A glutamate marks this site, a charged side chain on a strand, with a leucine beside it and small residues such as serine and alanine nearby. It belongs to our target, a transcription elongation factor GreA/GreB C-terminal domain-containing protein from Oxalicibacterium.

Here is the target: MKNQRYLAQHDAATLYQLAEQRLRLDGADIDAAEQLSDIVATANRLQPTTRRKNTVALYASVSYASMLSGQAACITLVPPHEADGAAGKVSVLTPIGLALIGRCCDTTVDVHLPSGRIEKIRILEVRNDANLCRDSMA

And here is our starting binder, a nanobody of 118 residues: QVQLQESGGGLVQAGGSLRLSCAGSGRTSSILFSAWFRQAPGKEREFVSSIYMPRDTTVYRDSVKGRFTIARDNAANAVYLQMNSLKPEDTAVYYCAAPFLYGEYPYWGQGTQVTVSS

Folding the sequences together gives this model.
Amino acid sequence: MKNQRYLAQHDAATLYQLAEQRLRLDGADIDAAEQLSDIVATANRLQPTTRRKNTVALYASVSYASMLSGQAACITLVPPHEADGAAGKVSVLTPIGLALIGRCCDTTVDVHLPSGRIEKIRILEVRNDANLCRDSMA
Amino acid sequence: QVQLQESGGGLVQAGGSLRLSCAGSGRTSSILFSAWFRQAPGKEREFVSSIYMPRDTTVYRDSVKGRFTIARDNAANAVYLQMNSLKPEDTAVYYCAAPFLYGEYPYWGQGTQVTVSS
């Protein structure tokens, strides 16, 4: 149960294409793209008729909290080109995005920060059908 | 556009109890998390507890787990921190805070002093 990820087939295909595109560009996020490629390669595939509403997909709204620092947020995971911090839209290629993608609600996951520190977070809620962070923008 | 106001601090003997309250005003219906932090003289501000209000899921720093309880007061649009079995090392200014962006807390109260005498 620990460290497992679950992706629907179409999400896995989209994430694979994102990772492949970034690897070709040889940009600043090449390490993140390699991590995403590995995540997609090892994730369990959800059957076409099975949906797990409590797993983090692209465009999911995710509420989480750090068990140590108190960092807490509600974010929407998006492709890098759609990132918008003011709207709570966070790229899947960020440390938090990579930690969350494919993970289940009510699990604790590790975020590997650029500083080298590891932050443990708990996923408190996943919503794949609504942006529960929208109203926080005033 | 959120304003937070702490209350309930004071002086208490070791082993005693206090209840802190954090009242919100402004666009408080959009706040999904509330957290308590504290700062003792000469130390950095540290996390104490948080609550994810849609599901009432709580998180505590280890040193307060079992002694402190965070909960919301639905009727008062407030969050409280019940502090039991207080120790001198709990002496600090306590702040309530709410996040806006991931990993950031732009909304802070002014703080309330808690002093625990031995």

We number each chain sequentially, without an antibody scheme. The glutamate is E125, the leucine is L124, and the binder meets them with its CDR2 loop. CDR1 lies against target residues including A72, C74 and S136, while CDR3 reaches G70 and M137. Every structure and binding change here comes from a computer model's assessment of the interface, and none is measured. Each mutant is built on the best design so far, which we call the template.

## Mutant 1: S30T

The S30T mutant's predicted grip on the target is about as tight as before. In the binder's CDR1, serine rests against the target's S136, whereas threonine makes no lasting contact. That suggests the serine's contact contributes little. The starting design remains our template.

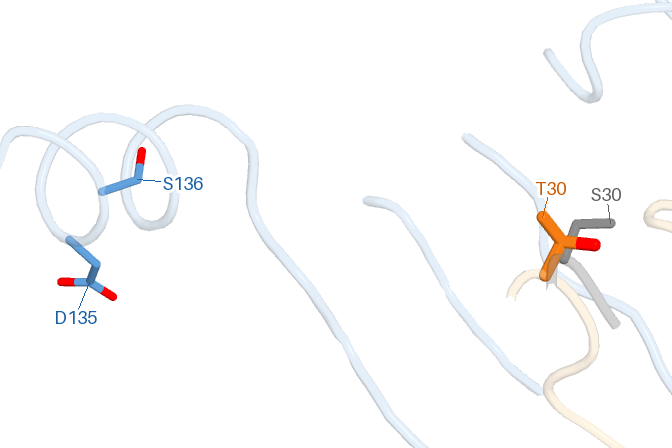
S30T is shown near target residues D135 and S136, with the old side chain gray, the new one orange and the target's residues blue. Only one of the repeated predictions is pictured each time, with dashes for its possible hydrogen bonds; only those that persist from model to model count as bonds in the text.

## Mutant 2: F100E

With F100E we modify CDR3, and the binder's predicted affinity rises. The phenylalanine leans on the target's M137, while the glutamate has no steady partner. So we give up a hydrophobic contact and come out ahead, which the contacts alone don't explain. Perhaps this position is exposed enough to prefer a charged side chain. F100E joins the template.

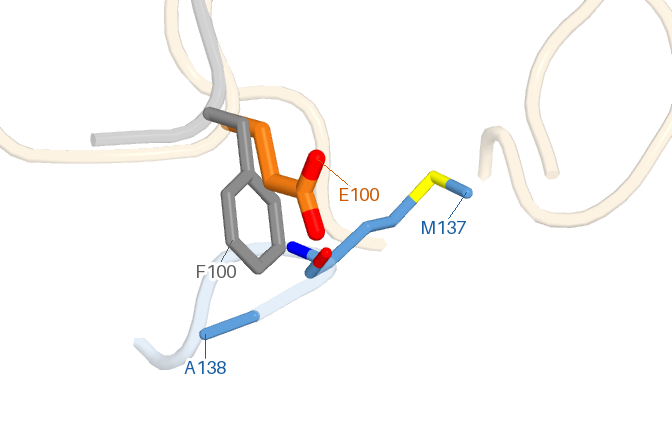
F100E appears beside target residues M137 and A138, with the old binder laid onto the new pose.

## Mutant 3: F33W

Versus the template, F33W is predicted to bind far worse. The binder's F33, in CDR1, sits against the target's Y64, A72 and L124. With tryptophan there, the model cannot place the binder reliably. Both side chains are aromatic, so the likely trouble is size: the double ring may not fit among those neighbours. We keep the template.

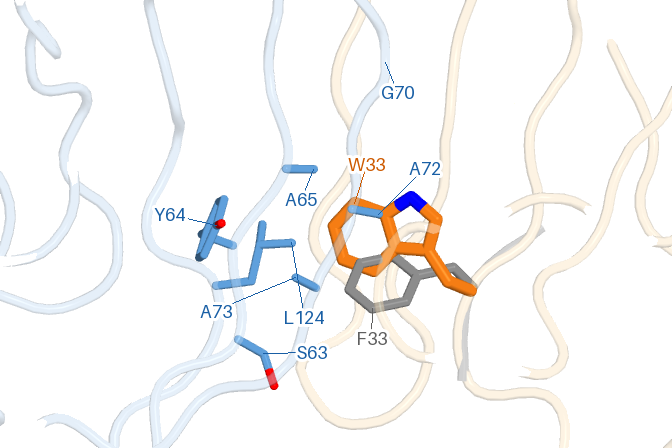
F33W is overlaid on the earlier pose, among target residues including Y64, A72, A73 and L124.

## Mutant 4: G103A

If we make G103A, binding is expected to be essentially untouched. This CDR3 glycine grazes the target's Q71 and A72, and alanine grazes only A72. There seems to be room for a methyl group, but little for it to do. The template keeps its glycine.

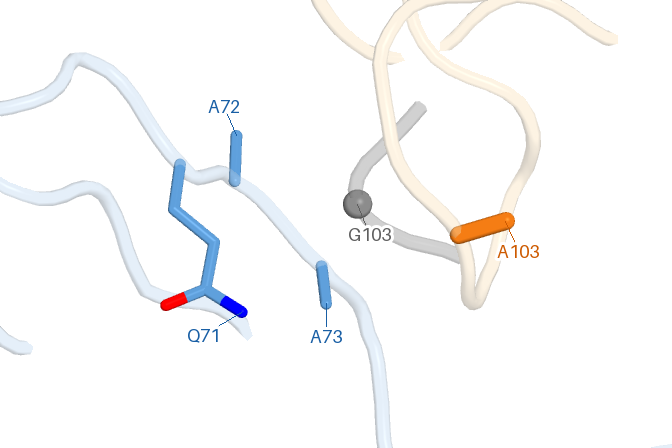
G103A is shown with target residues Q71, A72 and A73.

## Mutant 5: Y52R

If the binder takes on Y52R, its modelled engagement with the target is severely impaired. This CDR2 tyrosine lies against the target's S63, L124 and E125, and hydrogen-bonds to S63 and E125. You might expect arginine to pair with the glutamate, yet no dependable arrangement of the complex emerges. An opposite charge is apparently no replacement for the ring and its hydroxyl, and Y52 stays.

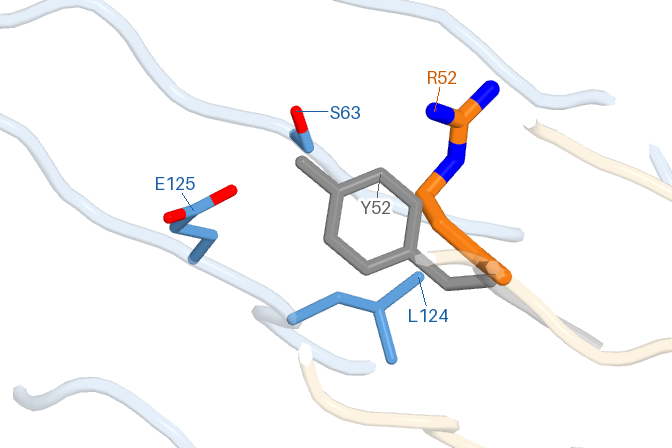
Y52R is placed on the earlier pose beside target residues S63, L124 and E125.

## Mutant 6: Y52M

The Y52M mutant's computed grip is far looser than the template's, and its position on the target becomes uncertain. Methionine could in principle offer the target's L124 a greasy surface. But it is flexible, and it lacks the hydroxyl that tyrosine presents to S63 and E125. Hydrophobic character alone seems insufficient, and we leave this substitution behind.

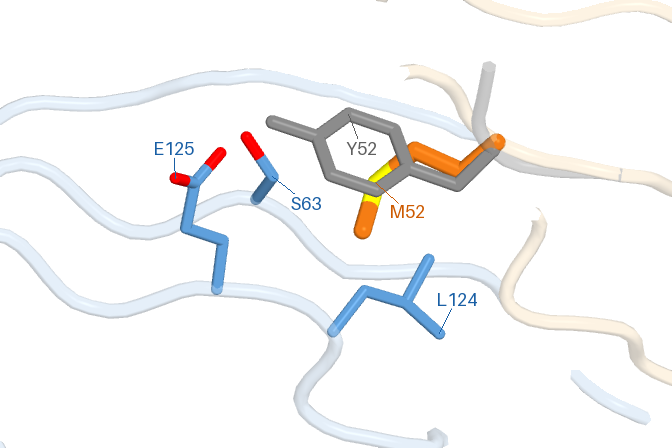
Y52M is superimposed on the earlier pose, with target residues S63, L124 and E125.

## Mutant 7: Y52S

Now the substitution is Y52S, and predicted affinity falls steeply. The model finds no convincing way to seat the binder. Serine does have a hydroxyl, but holds it close to the backbone, probably short of the target's S63 and E125, and it has no ring to cover L124. The template stands.

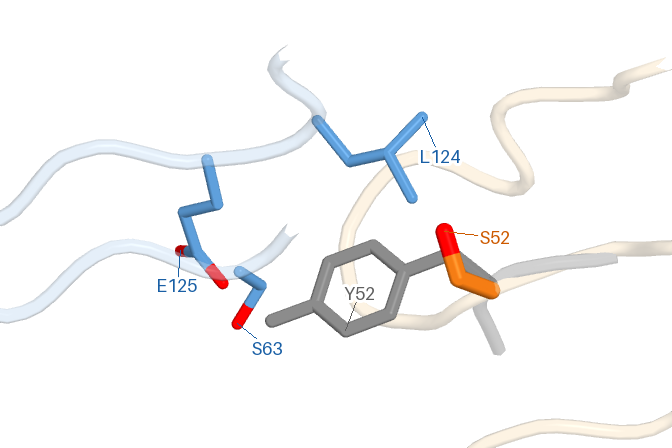
Target residues S63, L124 and E125 are drawn with Y52S, laid onto the earlier pose.

## Mutant 8: S30F + Y52Q + P54S

Against the template, S30F + Y52Q + P54S binds far worse in the prediction. Beforehand, the binder's S30 only brushes the target's D135 and S136, and its P54 brushes E125, while Y52 has its hydrogen bonds and packing. Afterwards, we have no trustworthy complex to inspect. Losing the tyrosine is the natural suspect, although this mutant cannot separate the three substitutions. None goes forward.

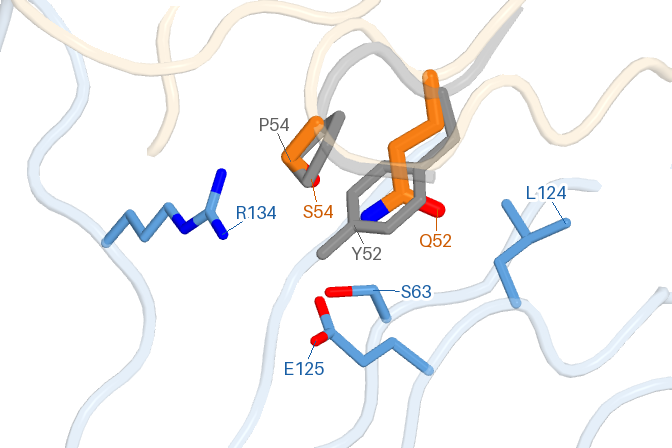
Y52Q + P54S is overlaid on the earlier pose near target residues S63, L124, E125 and R134.

## Mutant 9: E100L

If we make E100L, binding is predicted to be compromised. The binder's glutamate has no persistent contact, and leucine makes only a glancing one with the target's M137. Both phenylalanine and leucine therefore reach that methionine and still trail glutamate. This supports a preference for polarity or charge, though no contact shows why. We retain E100.

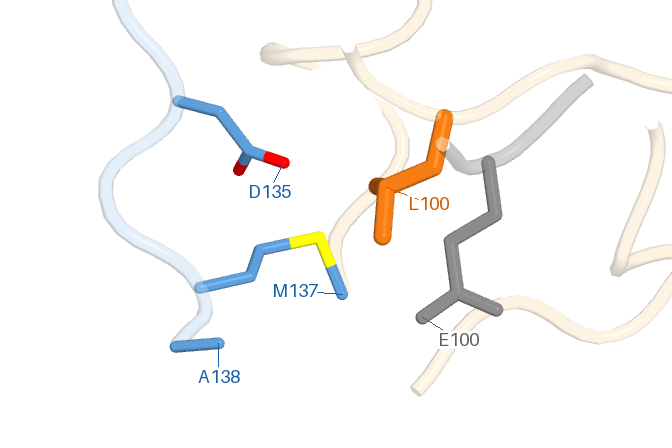
E100L is shown near target residues D135, M137 and A138.

## Mutant 10: Y52A

When the binder takes on Y52A, its engagement is expected to be greatly impaired. Cutting the side chain back to a methyl removes both the ring that meets the target's L124 and the hydroxyl available to S63 and E125. The model no longer settles on a placement, which suggests that tyrosine actively anchors the binder. The template is unchanged.

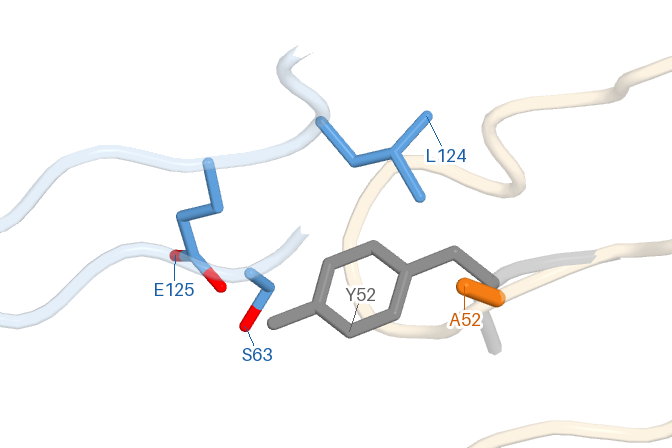
Y52A is set onto the earlier pose alongside target residues S63, L124 and E125.

## Mutant 11: Y52F

The Y52F mutant's modelled grip is looser than the template's. Here we remove only the hydroxyl. The ring still lies against the target's L124 and E125, but the hydrogen bonds and the packing with S63 disappear, and the binder shifts. Because the loss is smaller than with the earlier replacements, we can infer that ring and hydroxyl each contribute. We keep tyrosine.

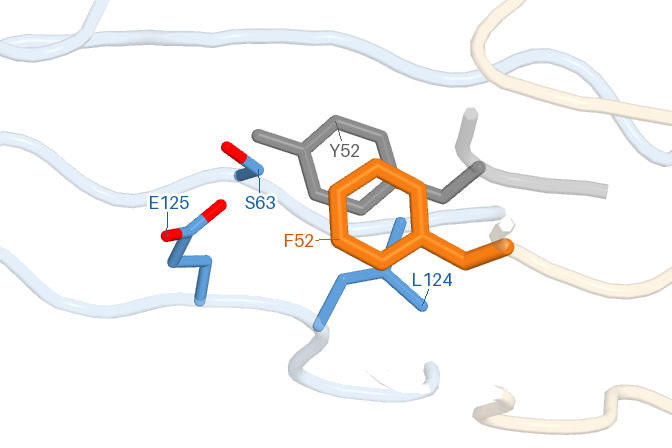
Y52F appears with target residues S63, L124 and E125.

## Mutant 12: D56G + L101K + P106D

Through D56G + L101K + P106D we modify two binder loops at once, and computed affinity rises. None of these positions holds a steady contact with the target before or after, so the contacts offer no explanation. Glycine may let CDR2 bend differently, and replacing leucine and proline with charged residues may alter the shape or solvation of CDR3. We cannot credit any one substitution, and all three enter the template.

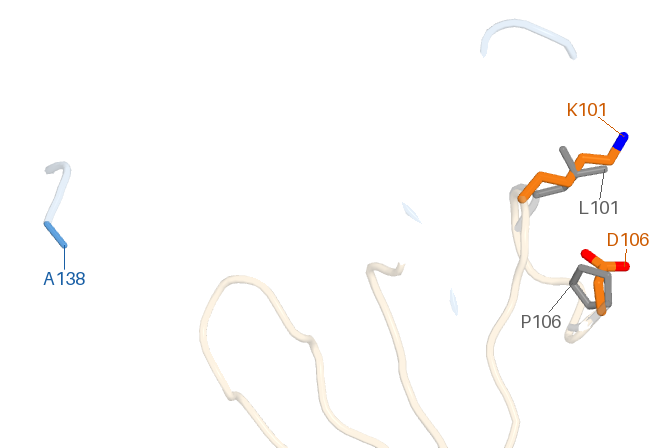
L101K + P106D is shown with the target's A138.

## Mutant 13: R55K

Versus this new template, R55K is predicted to bind about equally well. The CDR2 arginine lies along the target's E125 and hydrogen-bonds to the backbone of L124. Lysine keeps the E125 contact but loses that bond, while elsewhere the binder's Y102 picks up the target's C133. The changes may offset each other, or a long, positive side chain may be enough. R55 stays.

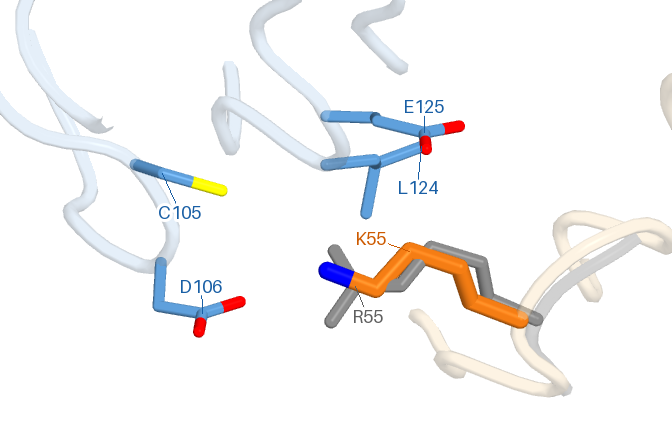
R55K is drawn among target residues C105, D106, L124 and E125.

## Mutant 14: F33V

If we make F33V, binding is expected to improve. Phenylalanine presses against the target's Y64, A72, A73 and L124, whereas valine only skims A72 and L124.

But notice what happens elsewhere. The binder's R55 now reaches the target's C105, and its T57 both touches and hydrogen-bonds to the target's D106. In exchange, the binder's Y52 lets go of S63, and its Y102 loses A87. A smaller side chain plausibly lets CDR2 settle differently, which also fits the poor result with bulky tryptophan. F33V joins the template.

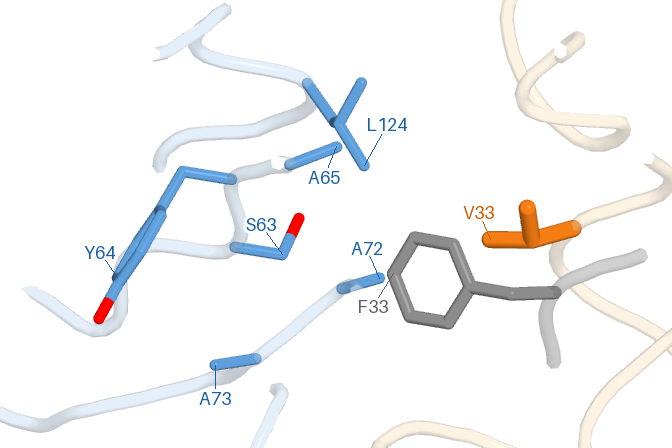
F33V is shown among target residues including Y64, A72, A73 and L124.

## Mutant 15: Y105Q

If the binder takes on Y105Q, its predicted engagement is badly impaired. This CDR3 tyrosine lies over the target's G70 and hydrogen-bonds to its backbone. With glutamine, the binder's placement becomes unreliable. Glycine leaves the backbone open to a flat ring, and glutamine, though able to form hydrogen bonds, probably cannot match that shape or reach. We keep Y105.

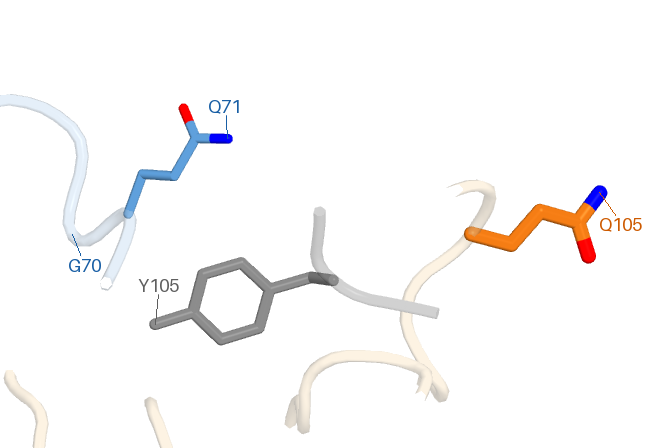
Y105Q is laid onto the earlier pose next to target residues G70 and Q71.

## Mutant 16: Y52N

The Y52N mutant's predicted grip is much looser than before. In the current template, the binder's Y52 rests on the target's L124 and E125 and hydrogen-bonds to E125. Asparagine yields no well-defined complex, and is probably too short and polar to do those jobs. Even without its S63 contact, the tyrosine appears necessary, and it stays.

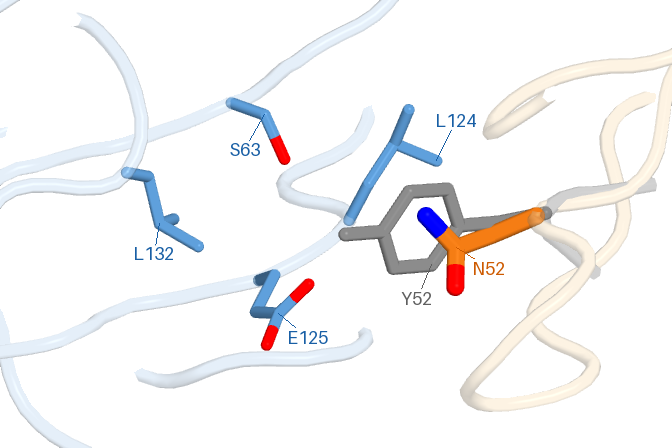
Y52N is shown with target residues S63, L124, E125 and L132.

## Mutant 17: Y102W

With Y102W we enlarge a CDR3 ring, and modelled affinity holds roughly steady. Tyrosine and tryptophan both spread across the target's S63, A72, A73 and C74. These small residues seem to form a surface open enough for either ring, with no evident reward for extra bulk. The template keeps Y102.

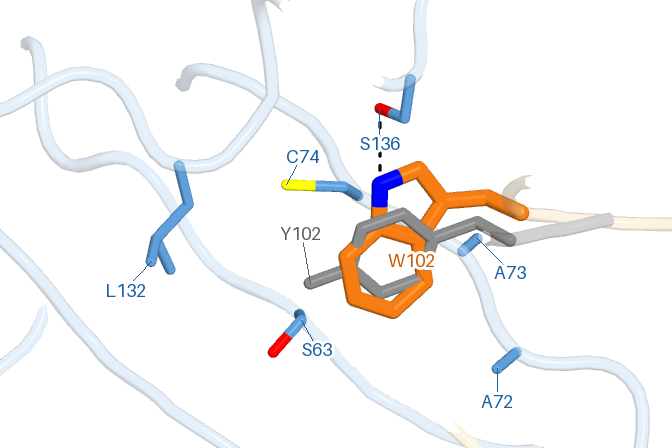
Y102W appears with target residues including S63, A72, A73 and C74.

## Mutant 18: G103S

Compared with the template, G103S is computed to bind about as well. The binder's glycine now makes a backbone-to-backbone hydrogen bond with the target's A72. With serine, we find a backbone hydrogen bond to Q71 instead. It looks like an even trade, and the template stays as it is.

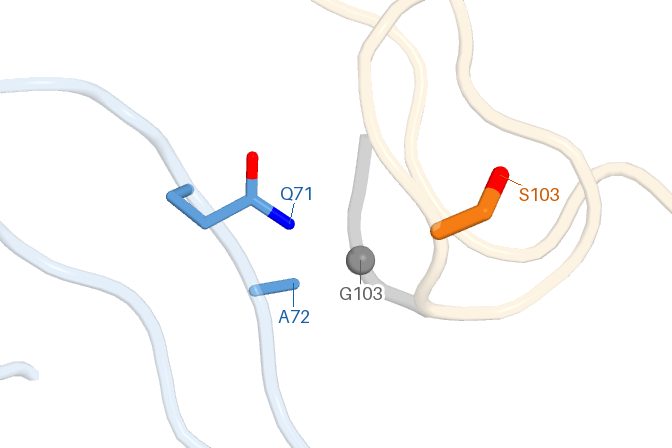
G103S is drawn beside target residues Q71 and A72.

## The resulting design

Our best design carries F33V + D56G + F100E + L101K + P106D. It is predicted to bind far better than the starting nanobody, and the model is confident about its interface.

Here is its sequence: QVQLQESGGGLVQAGGSLRLSCAGSGRTSSILVSAWFRQAPGKEREFVSSIYMPRGTTVYRDSVKGRFTIARDNAANAVYLQMNSLKPEDTAVYYCAAPEKYGEYDYWGQGTQVTVSS

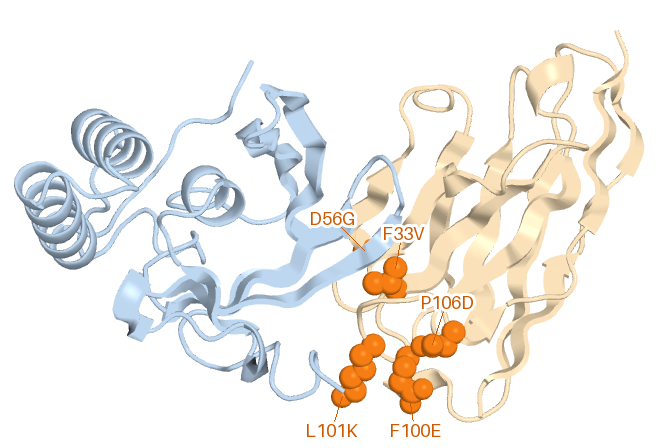
The whole final complex is shown with the target pale blue, the binder pale orange and the side chains that differ from the start as orange spheres.

## What this target wants

Above all, the predictions favor tyrosines at binder positions 52 and 105. Y52 lays a ring against the target's L124 and hydrogen-bonds to E125, and even phenylalanine only partly replaces it. Y105 covers the target's G70 and bonds to its backbone, although glutamine is our only comparison there.

Around them, the binder's R55 forms a salt bridge with the target's D106, and its T57 hydrogen-bonds to the same aspartate. The binder's F47 covers the target stretch from M67 to G70, its V59 meets M67 and R122, and its T58 makes a backbone hydrogen bond to R122. Of these supporting positions, we have a comparison only at 55, where lysine is tolerated in an earlier template. In CDR3, the predictions accept tyrosine or tryptophan at 102 and a small residue at 103.

They also favor a compact valine at binder position 33, glutamate at 100, and D56G + L101K + P106D as a group. None of these gains comes with added contacts at the substituted positions, so touching more of the target is a poor guide by itself. What the predictions tell us to avoid is extra bulk at 33, a hydrophobic side chain at 100, and the loss of either anchoring tyrosine.